User: The target is a eukaryotic NIF system FeS cluster assembly NifU N-terminal domain-containing protein.

Target sequence (residues unprefixed): MKLQIKVDENGKIIDAKFKTFGCGSAIASSSLASEWIKGKTTEYASKVRNDEIAKELCLPPVKLHCSMLAQDAIQAALKDYKKKQKKLNG

Starting antibody Fv (heavy H: and light L:, each numbered sequentially): VH: QVQLQQPGTELVNPGASLKMSCKTSGYTFAYNAVHWVKQTPGQGLEWIGAIVDFGGKTSYSQKFKGKATLTTDTSSSTAYMQLSSLTSEDSAVYYCARGPPSAFDYWGQGTSVTVSS VL: QIVLTQSPSSLAVSVGEKVTLSCKSSQSLLSKNSGNNDLAWYQQKSGRSPKLLLHWADIRDSGVPDRFTGSGSGTDFTLTISSVKAEDLAVYYCQQGYDRRYTFGGGTKLEIK

Backbone model:
């Protein structure tokens, strides 16, 4: 599961795209997560948690890892964004 | 680009039922809950309930159980709320809103419902 | 159910003044799992739908001016407008979603002199 984000000059996430293979729960988790963070700041996105995704989709315990993968993908994309901003400033 | 569109006004007779629409665009309807909120001058803002098209999950405020029924139409990305057995106390502005985990980030313009006669 | 109490019910201030609005919850809104406070702030101008200002008590929604700040945790929350503008004339609401049985405060009406 991989997330790509586009961030404008004000820190707003203007586009978010997941690449997800697997079960319907993984597709649902990634789709929901991308819609939640689109139009929001990177600070907001950094606070999105898997348990909110799982609750919204009523994921059974055996599928909770799908929500974790979505959260981890968000954190990875934000880490990459911060690394790129560091290079630009520095 | 995210929009929730509602009819502006509805005039209805006491005892009737009313089904109002919330047409969404600019986002993935299936996985995002649509929330409904009632606003009156005396009661302020009151959450009615929510529906997620994926899996058909609904939740209702206890106050509105039996009064409101939430449905969706997947093909048109539209959420509906039906209010039954209308009285003057149902006269209000009714909003639909999109709900991320903590807050309602996009709101419809509201449907003003007047129950008279 | 979780009750939110806002104070004051109304106030009038001049442009440029600092304003502090209170929202008190009958229960803690702090999630143990996330560490987030499940409280939002909205601005509603006459004849309009509410507009989201703050997520999780203190995270500004995109496009919200930085003169709007949120603070507090648990049961006591504050919305601060550091230098009020004429366009800030509105009613301000807090809202909780801690138990996913959303409730709103009664609102604070801000008037501009």
């Amino acid at each position: 599961m991989k997330l790509q984000i586009k961030v404008d000059e004000n820190g707003k996430i203007i586009d978010a795209k997941f690449k997800t293979f697997g079960c319907g729960s993984a597709i649902a988790s990634s789709s929901l997560a991308s819609e939640w963070i689109k139009g929001k700041t990177t600070e907001y996105a950094s606070k999105v948690r898997n348990d909110e995704i799982a609750k919204e989709l009523c994921l059974p315990p055996v599928k909770l890892h799908c929500s974790m993968l979505a959260q981890d993908a968000i954190q990875a994309a934000l880490k990459d964004y911060k690394k790129k901003q560091k290079k630009l400033n520095g | 680009q995210v929009q929730l569109q509602q009819p502006g006004t509805e005039l209805v007779n006491p005892g009737a039922s009313l089904k109002m629409s919330c047409k969404t665009s600019g986002y993935t309807f299936a996985y995002n809950a649509v929330h409904w909120v009632k606003q009156t001058p005396g009661q302020g803002l009151e959450w009615i309930g929510a529906i997620v098209d994926f899996g058909g999950k609904t939740s209702y405020s206890q106050k509105f159980k039996g009064k409101a029924t939430l449905t969706t139409d997947t093909s048109s990305s539209t959420a509906y709320m039906q209010l039954s057995s209308l009285t003057s106390e149902d006269s209000a502005v009714y909003y639909c809103a999109r709900g991320p985990p903590s807050a309602f980030d996009y709101w419809g313009q509201g449907t003003s419902v007047t129950v008279s006669s | 159910q979780i009750v939110l109490t806002q104070s004051p019910s109304s106030l009038a201030v001049s442009v440029g003044e600092k304003v502090t609005l209170s929202c008190k919850s009958s229960q803690s809104l702090l999630s143990k799992n996330s560490g987030n406070n499940d409280l939002a702030w909205y601005q509603q101008k006459s004849g309009r739908s509410p507009k989201l200002l703050l997520h999780w008590a203190d995270i500004r929604d995109s496009g919200v001016p930085d003169r709007f700040t949120g603070s507090g945790s648990g049961t006591d929350f504050t919305l601060t407008i550091s230098s009020v503008k004429a366009e800030d004339l509105a009613v301000y609401y807090c809202q909780q979603g801690y138990d996913r049985r959303y409730t709103f405060g009664g609102g604070t009406k801000l008037e501009i002199k």

All structures and binding effects here come from computation, not measurement.

The first mutant combines H:F54->V, H:R98->Y and H:D105->E. H:F54 rests on target A28 and L57, while H:R98 and H:D105 form salt bridges with E35 and K40, respectively. Is it a tighter or looser binder than the starting parent?

Model: Far looser, by prediction. No reliable pose emerges, and the three changes cannot be separated here.

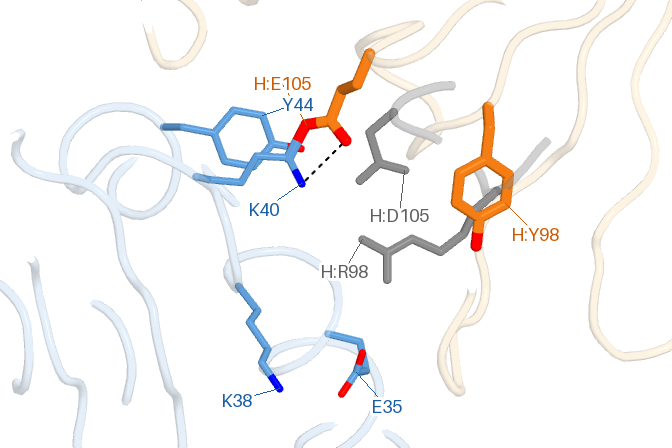
H:D105->E and H:R98->Y near target E35 and K40, with old side chains gray, new ones orange and target residues blue. In every panel, a dashed line is a polar contact in that particular model; only those that persist from model to model count as bonds in the text.

User: H:R98 also hydrogen-bonds to the E35 backbone and lies near the like-charged K40. Does H:R98->T alone weaken binding?

Model: Yes, the predicted loss is large, and the pose is uncertain. Threonine is short and uncharged, so it probably cannot replace arginine's pairing with E35.

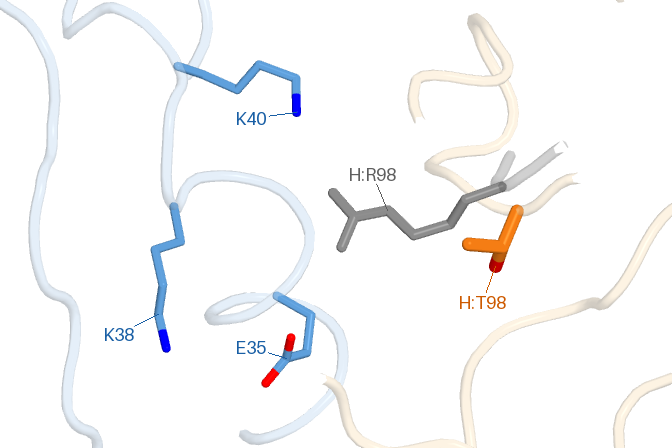
H:R98->T near target E35, K38 and K40.

User: L:S34, in CDR-L1, touches target R49. Would L:S34->H bind weaker or stronger?

Model: Probably neither; the predictions are roughly equal. Histidine adds a hydrogen bond to R49, perhaps too exposed to water to matter. The parent stays.

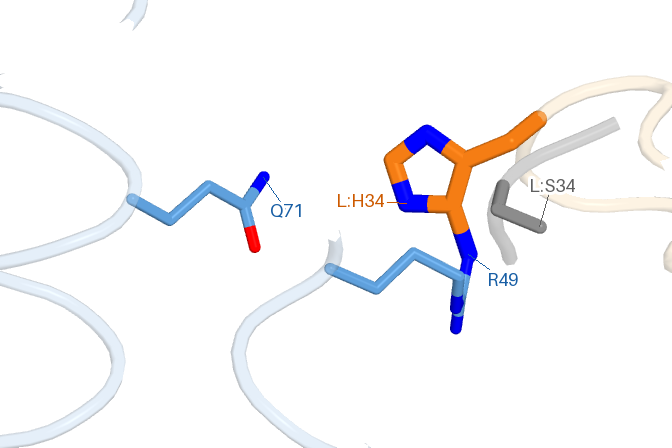
L:S34->H near target R49 and Q71, with the old binder laid onto the new pose.

User: H:P101, in CDR-H3, sits against target W36 and E52. Is H:P101->Q a gain, a loss or neutral?

Model: A predicted loss, with no dependable pose. Proline may both stiffen the loop and suit the flat W36 ring better than flexible, polar glutamine does.

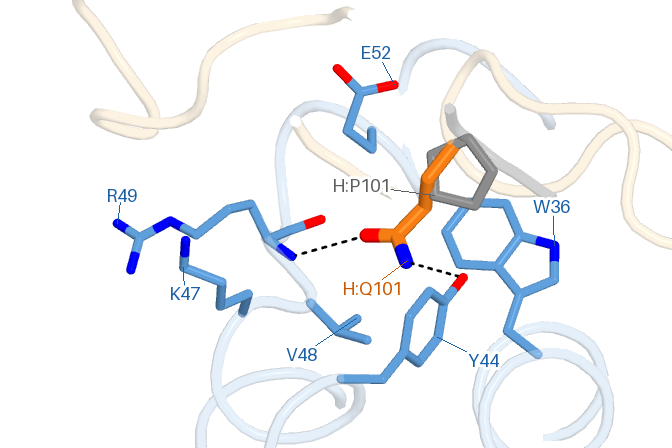
H:P101->Q near target W36, Y44 and E52.

User: H:R98->L replaces the partner of target E35 with a hydrophobic residue. Is that a stronger binder?

Model: No, it is predicted to be much weaker and cannot be placed reliably. Like threonine, leucine lacks the charge and hydrogen-bonding reach that E35 seems to need.

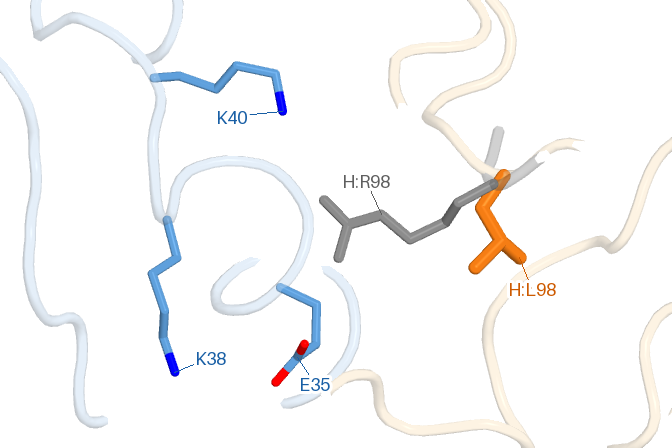
H:R98->L near target E35, K38 and K40.

User: H:N32 grazes target L32, E35, W36 and E56, while H:R98 and H:D105 pair with E35 and K40. In which direction do H:N32->T, H:R98->I and H:D105->W together push binding?

Model: Sharply downward in the prediction, leaving the pose unresolved. Losing the arginine could be enough, as the single changes there suggest, so the other two cannot be judged.

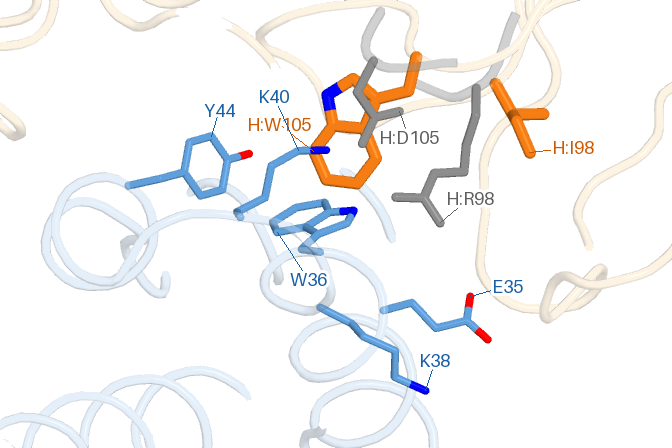
H:D105->W and H:R98->I near target E35, W36 and K40.

User: H:F54, in CDR-H2, lies against target A28 and L57. Is H:F54->Y tighter or looser?

Model: Neither; predicted affinity matches the parent, which stays. Tyrosine keeps the A28 contact but loses L57. Retaining an aromatic ring may be sufficient.

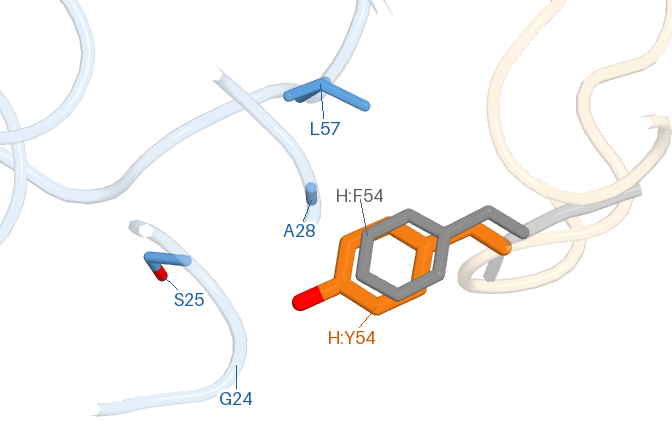
H:F54->Y near target S25, A28 and L57.

User: H:T28, in CDR-H1, touches and hydrogen-bonds to target E35. Does H:T28->N weaken binding?

Model: No, modelled binding looks unaffected. Asparagine still touches E35 but hydrogen-bonds to S31 instead, apparently an even trade. The change is not kept.

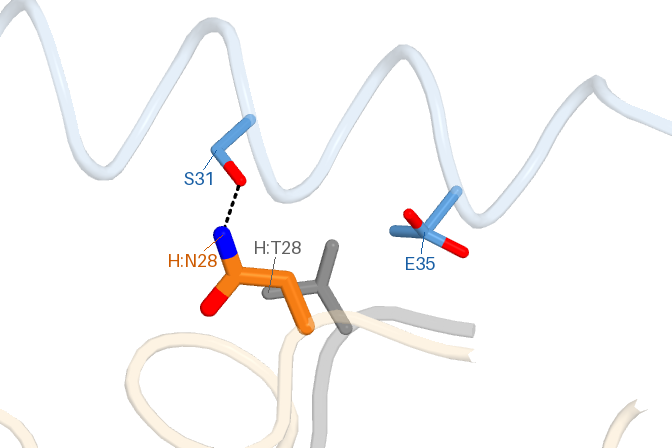
H:T28->N near target S31 and E35.

User: H:G55, in CDR-H2, has no lasting target contact. Would H:G55->N bind weaker or stronger?

Model: Stronger, the prediction says, and this becomes the parent. Asparagine hydrogen-bonds to the backbone of target L57, which glycine has no side chain to reach. H:V52 now meets L57, H:H35 bonds to E56, and H:Y31 trades L57 for I27. The new anchor may reseat the heavy-chain loops.

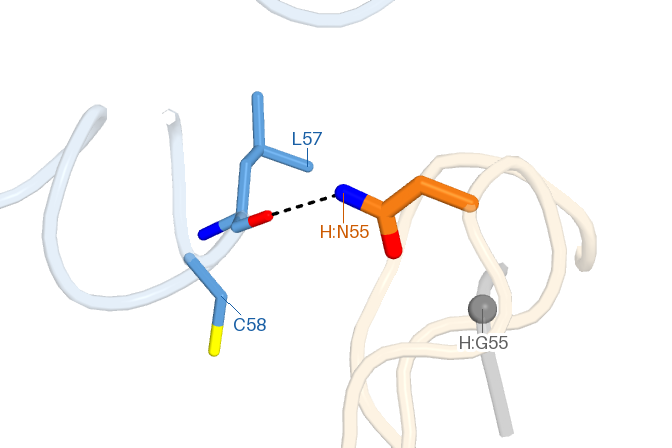
H:G55->N near target L57 and C58.

User: H:S102 hydrogen-bonds to target E52, L:N33 brushes D51, and L:N36 bonds to the K47 backbone. Is combining H:S102->Y, L:N33->E and L:N36->E a gain, a loss or neutral?

Model: A large predicted loss. Both hydrogen bonds go, H:Y102 only skims E52, and L:E33 has no steady contact. New salt bridges from L:E36 to K47 and L:D38 to R49 do not compensate. Extra negative charge near D51 and E52 may also hurt, but no change is isolated.

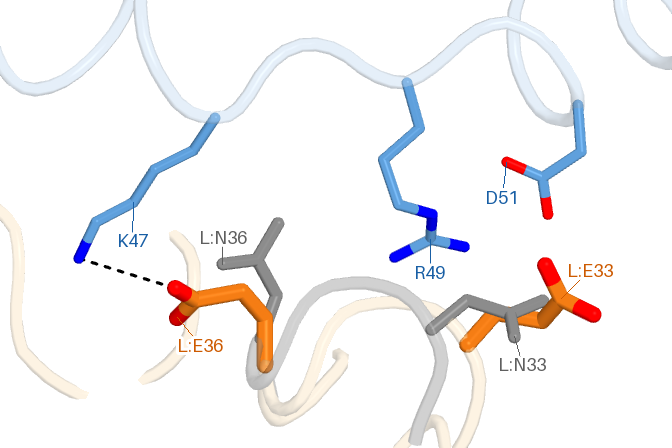
L:N36->E and L:N33->E near target K47, R49 and D51.

User: H:P100 lightly touches target W36 and Y44, L:I59 rests on Y44 and K47, and L:G97 grazes K55. Do H:P100->V, L:I59->Y and L:G97->S make a stronger binder?

Model: Yes, stronger by prediction, and all three enter the parent. H:V100 settles against W36, L:Y59 lies along E43 and Y44 and hydrogen-bonds to T41, and the L:S97 backbone bonds to K55, although L:W56 loses V48. Closer packing and new polar contacts plausibly help, but the credit belongs to the set.

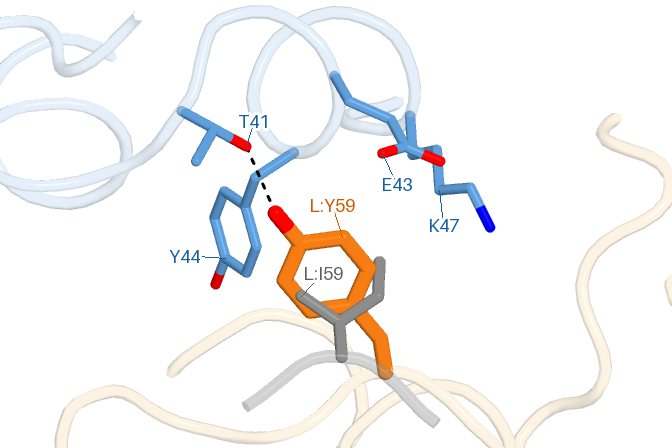
L:I59->Y near target T41, E43, Y44 and K47.

User: L:Y102, in CDR-L3, makes only slight contact with target K55. In which direction does L:Y102->R push binding?

Model: Upward in the prediction, so it joins the parent. Arginine forms a salt bridge with E56, probably making better use of this acidic spot than neutral tyrosine. L:N36 and the L:Y98 backbone also gain hydrogen bonds to K47 and K55, respectively, and L:Y59 meets K47.

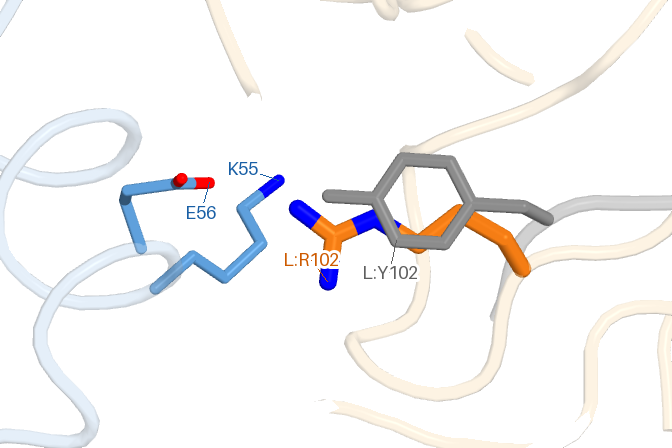
L:Y102->R near target K55 and E56.

User: In this parent, H:F54 contacts target S25, A28 and L57. Is H:F54->Y tighter or looser here?

Model: Neither; computed affinity is about level, and phenylalanine stays. Tyrosine retains only A28, suggesting that the other contacts are dispensable with a ring in place.

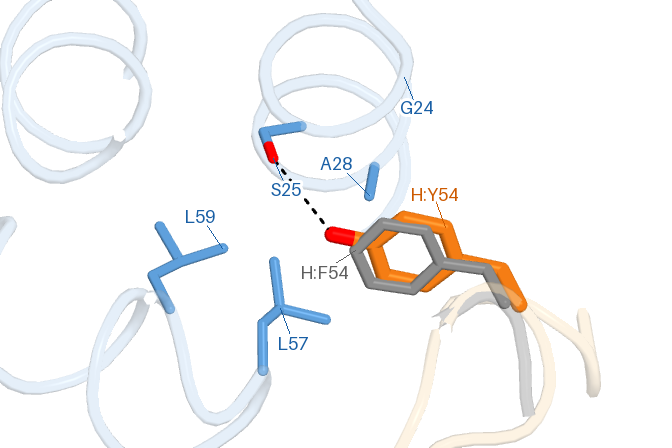
H:F54->Y near target S25, A28 and L57.

User: H:Y31, in CDR-H1, lies over target I27, A28 and S31. Does H:Y31->W weaken binding?

Model: Yes, it is predicted to. Tryptophan keeps those contacts and adds L32, but H:F54 loses S25 and L:H55 loses its hydrogen bond to Y44. The larger ring may disturb the fit along this helix.

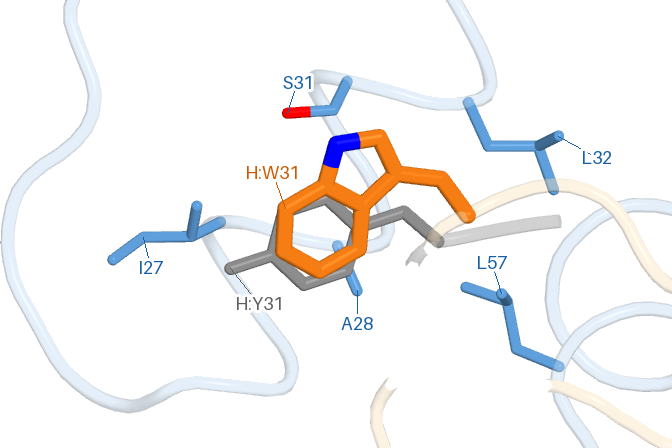
H:Y31->W near target I27, A28, S31 and L32.

User: Would H:Y31->F, at that same patch, bind weaker or stronger than the parent?

Model: Probably neither; it is modelled as roughly equal and is not kept. Phenylalanine holds the same contacts, so the hydroxyl seems unnecessary. The L:H55 bond to Y44 disappears here too, making ring size the likelier problem with tryptophan.

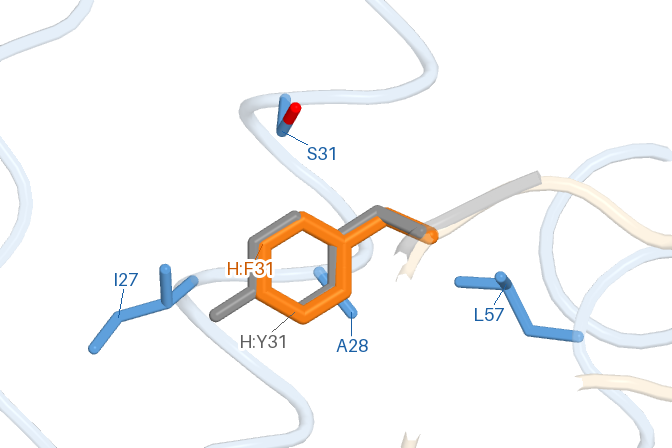
H:Y31->F near target I27, A28 and S31.

User: L:Y98, in CDR-L3, hydrogen-bonds through its backbone to target K55. Is L:Y98->F a gain, a loss or neutral?

Model: Neutral by prediction, so the parent stands. The bond survives, presumably because it does not involve the hydroxyl, and L:R102 gains contact with K55.

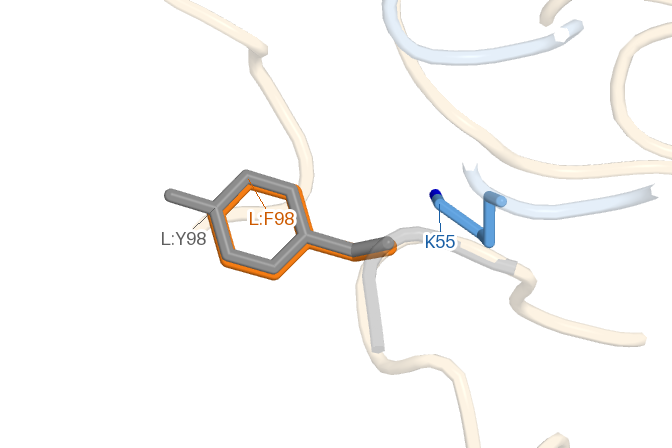
L:Y98->F near target K55.

User: H:F54->L removes the ring that meets target S25, A28 and L57. Is that a stronger binder?

Model: No, it is predicted to be weaker. Leucine keeps only A28, as tyrosine does, but now H:Y31 also loses I27 and A28. The L:H55 bond to Y44 goes, and H:R98 approaches the like-charged K40. An aromatic residue at H:54 may help hold H:Y31 on the helix.

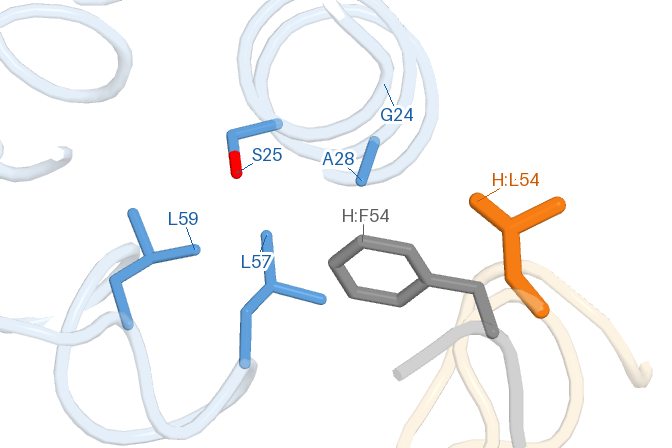
H:F54->L near target S25, A28 and L57.

User: L:Y98 has that backbone bond to target K55. In which direction does L:Y98->H push binding?

Model: Nowhere; predicted binding stays put, as does the parent. Histidine only brushes K55, while H:P101 gains contact with Y44. Either these offset each other or the bond matters little.

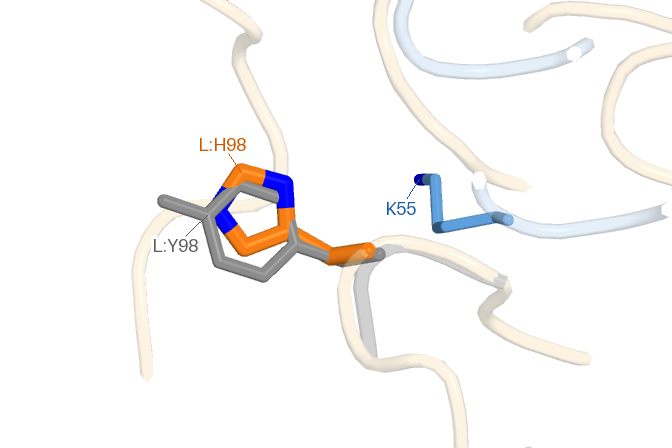
L:Y98->H near target K55.

User: Which design is best overall, and what does this target want?

Model: The best carries H:G55->N, H:P100->V, L:I59->Y, L:G97->S and L:Y102->R, and is predicted to bind far better than the start, with a confidently modelled interface.

Its sequence: VH: QVQLQQPGTELVNPGASLKMSCKTSGYTFAYNAVHWVKQTPGQGLEWIGAIVDFNGKTSYSQKFKGKATLTTDTSSSTAYMQLSSLTSEDSAVYYCARGVPSAFDYWGQGTSVTVSS VL: QIVLTQSPSSLAVSVGEKVTLSCKSSQSLLSKNSGNNDLAWYQQKSGRSPKLLLHWADYRDSGVPDRFTGSGSGTDFTLTISSVKAEDLAVYYCQQSYDRRRTFGGGTKLEIK

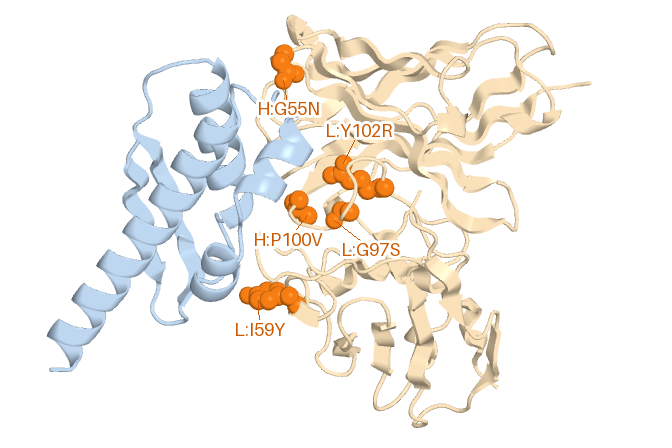
The whole final complex, with the target pale blue, the binder pale orange and side chains that differ from the start as orange spheres.

The predictions favor phenylalanine or tyrosine at H:31 and H:54, over the target helix around A28, and compact nonpolar residues against W36: proline at H:101 and possibly valine at H:100. They favor asparagine at H:55 to bond with the L57 backbone and arginine at L:102 to pair with E56. L:Y59 along Y44 and L:S97 beside K55 are supported only together with H:V100. Positions H:28, L:34 and L:98 tolerate the alternatives tried.

They also favor keeping H:R98. Every mutant replacing it in the starting design fares far worse, yet its E35 salt bridge is absent from the final interface, so it may also support the base of CDR-H3. They disfavor tryptophan at H:31, leucine at H:54, glutamine at H:101, and the combination of tyrosine at H:102 with glutamates at L:33 and L:36.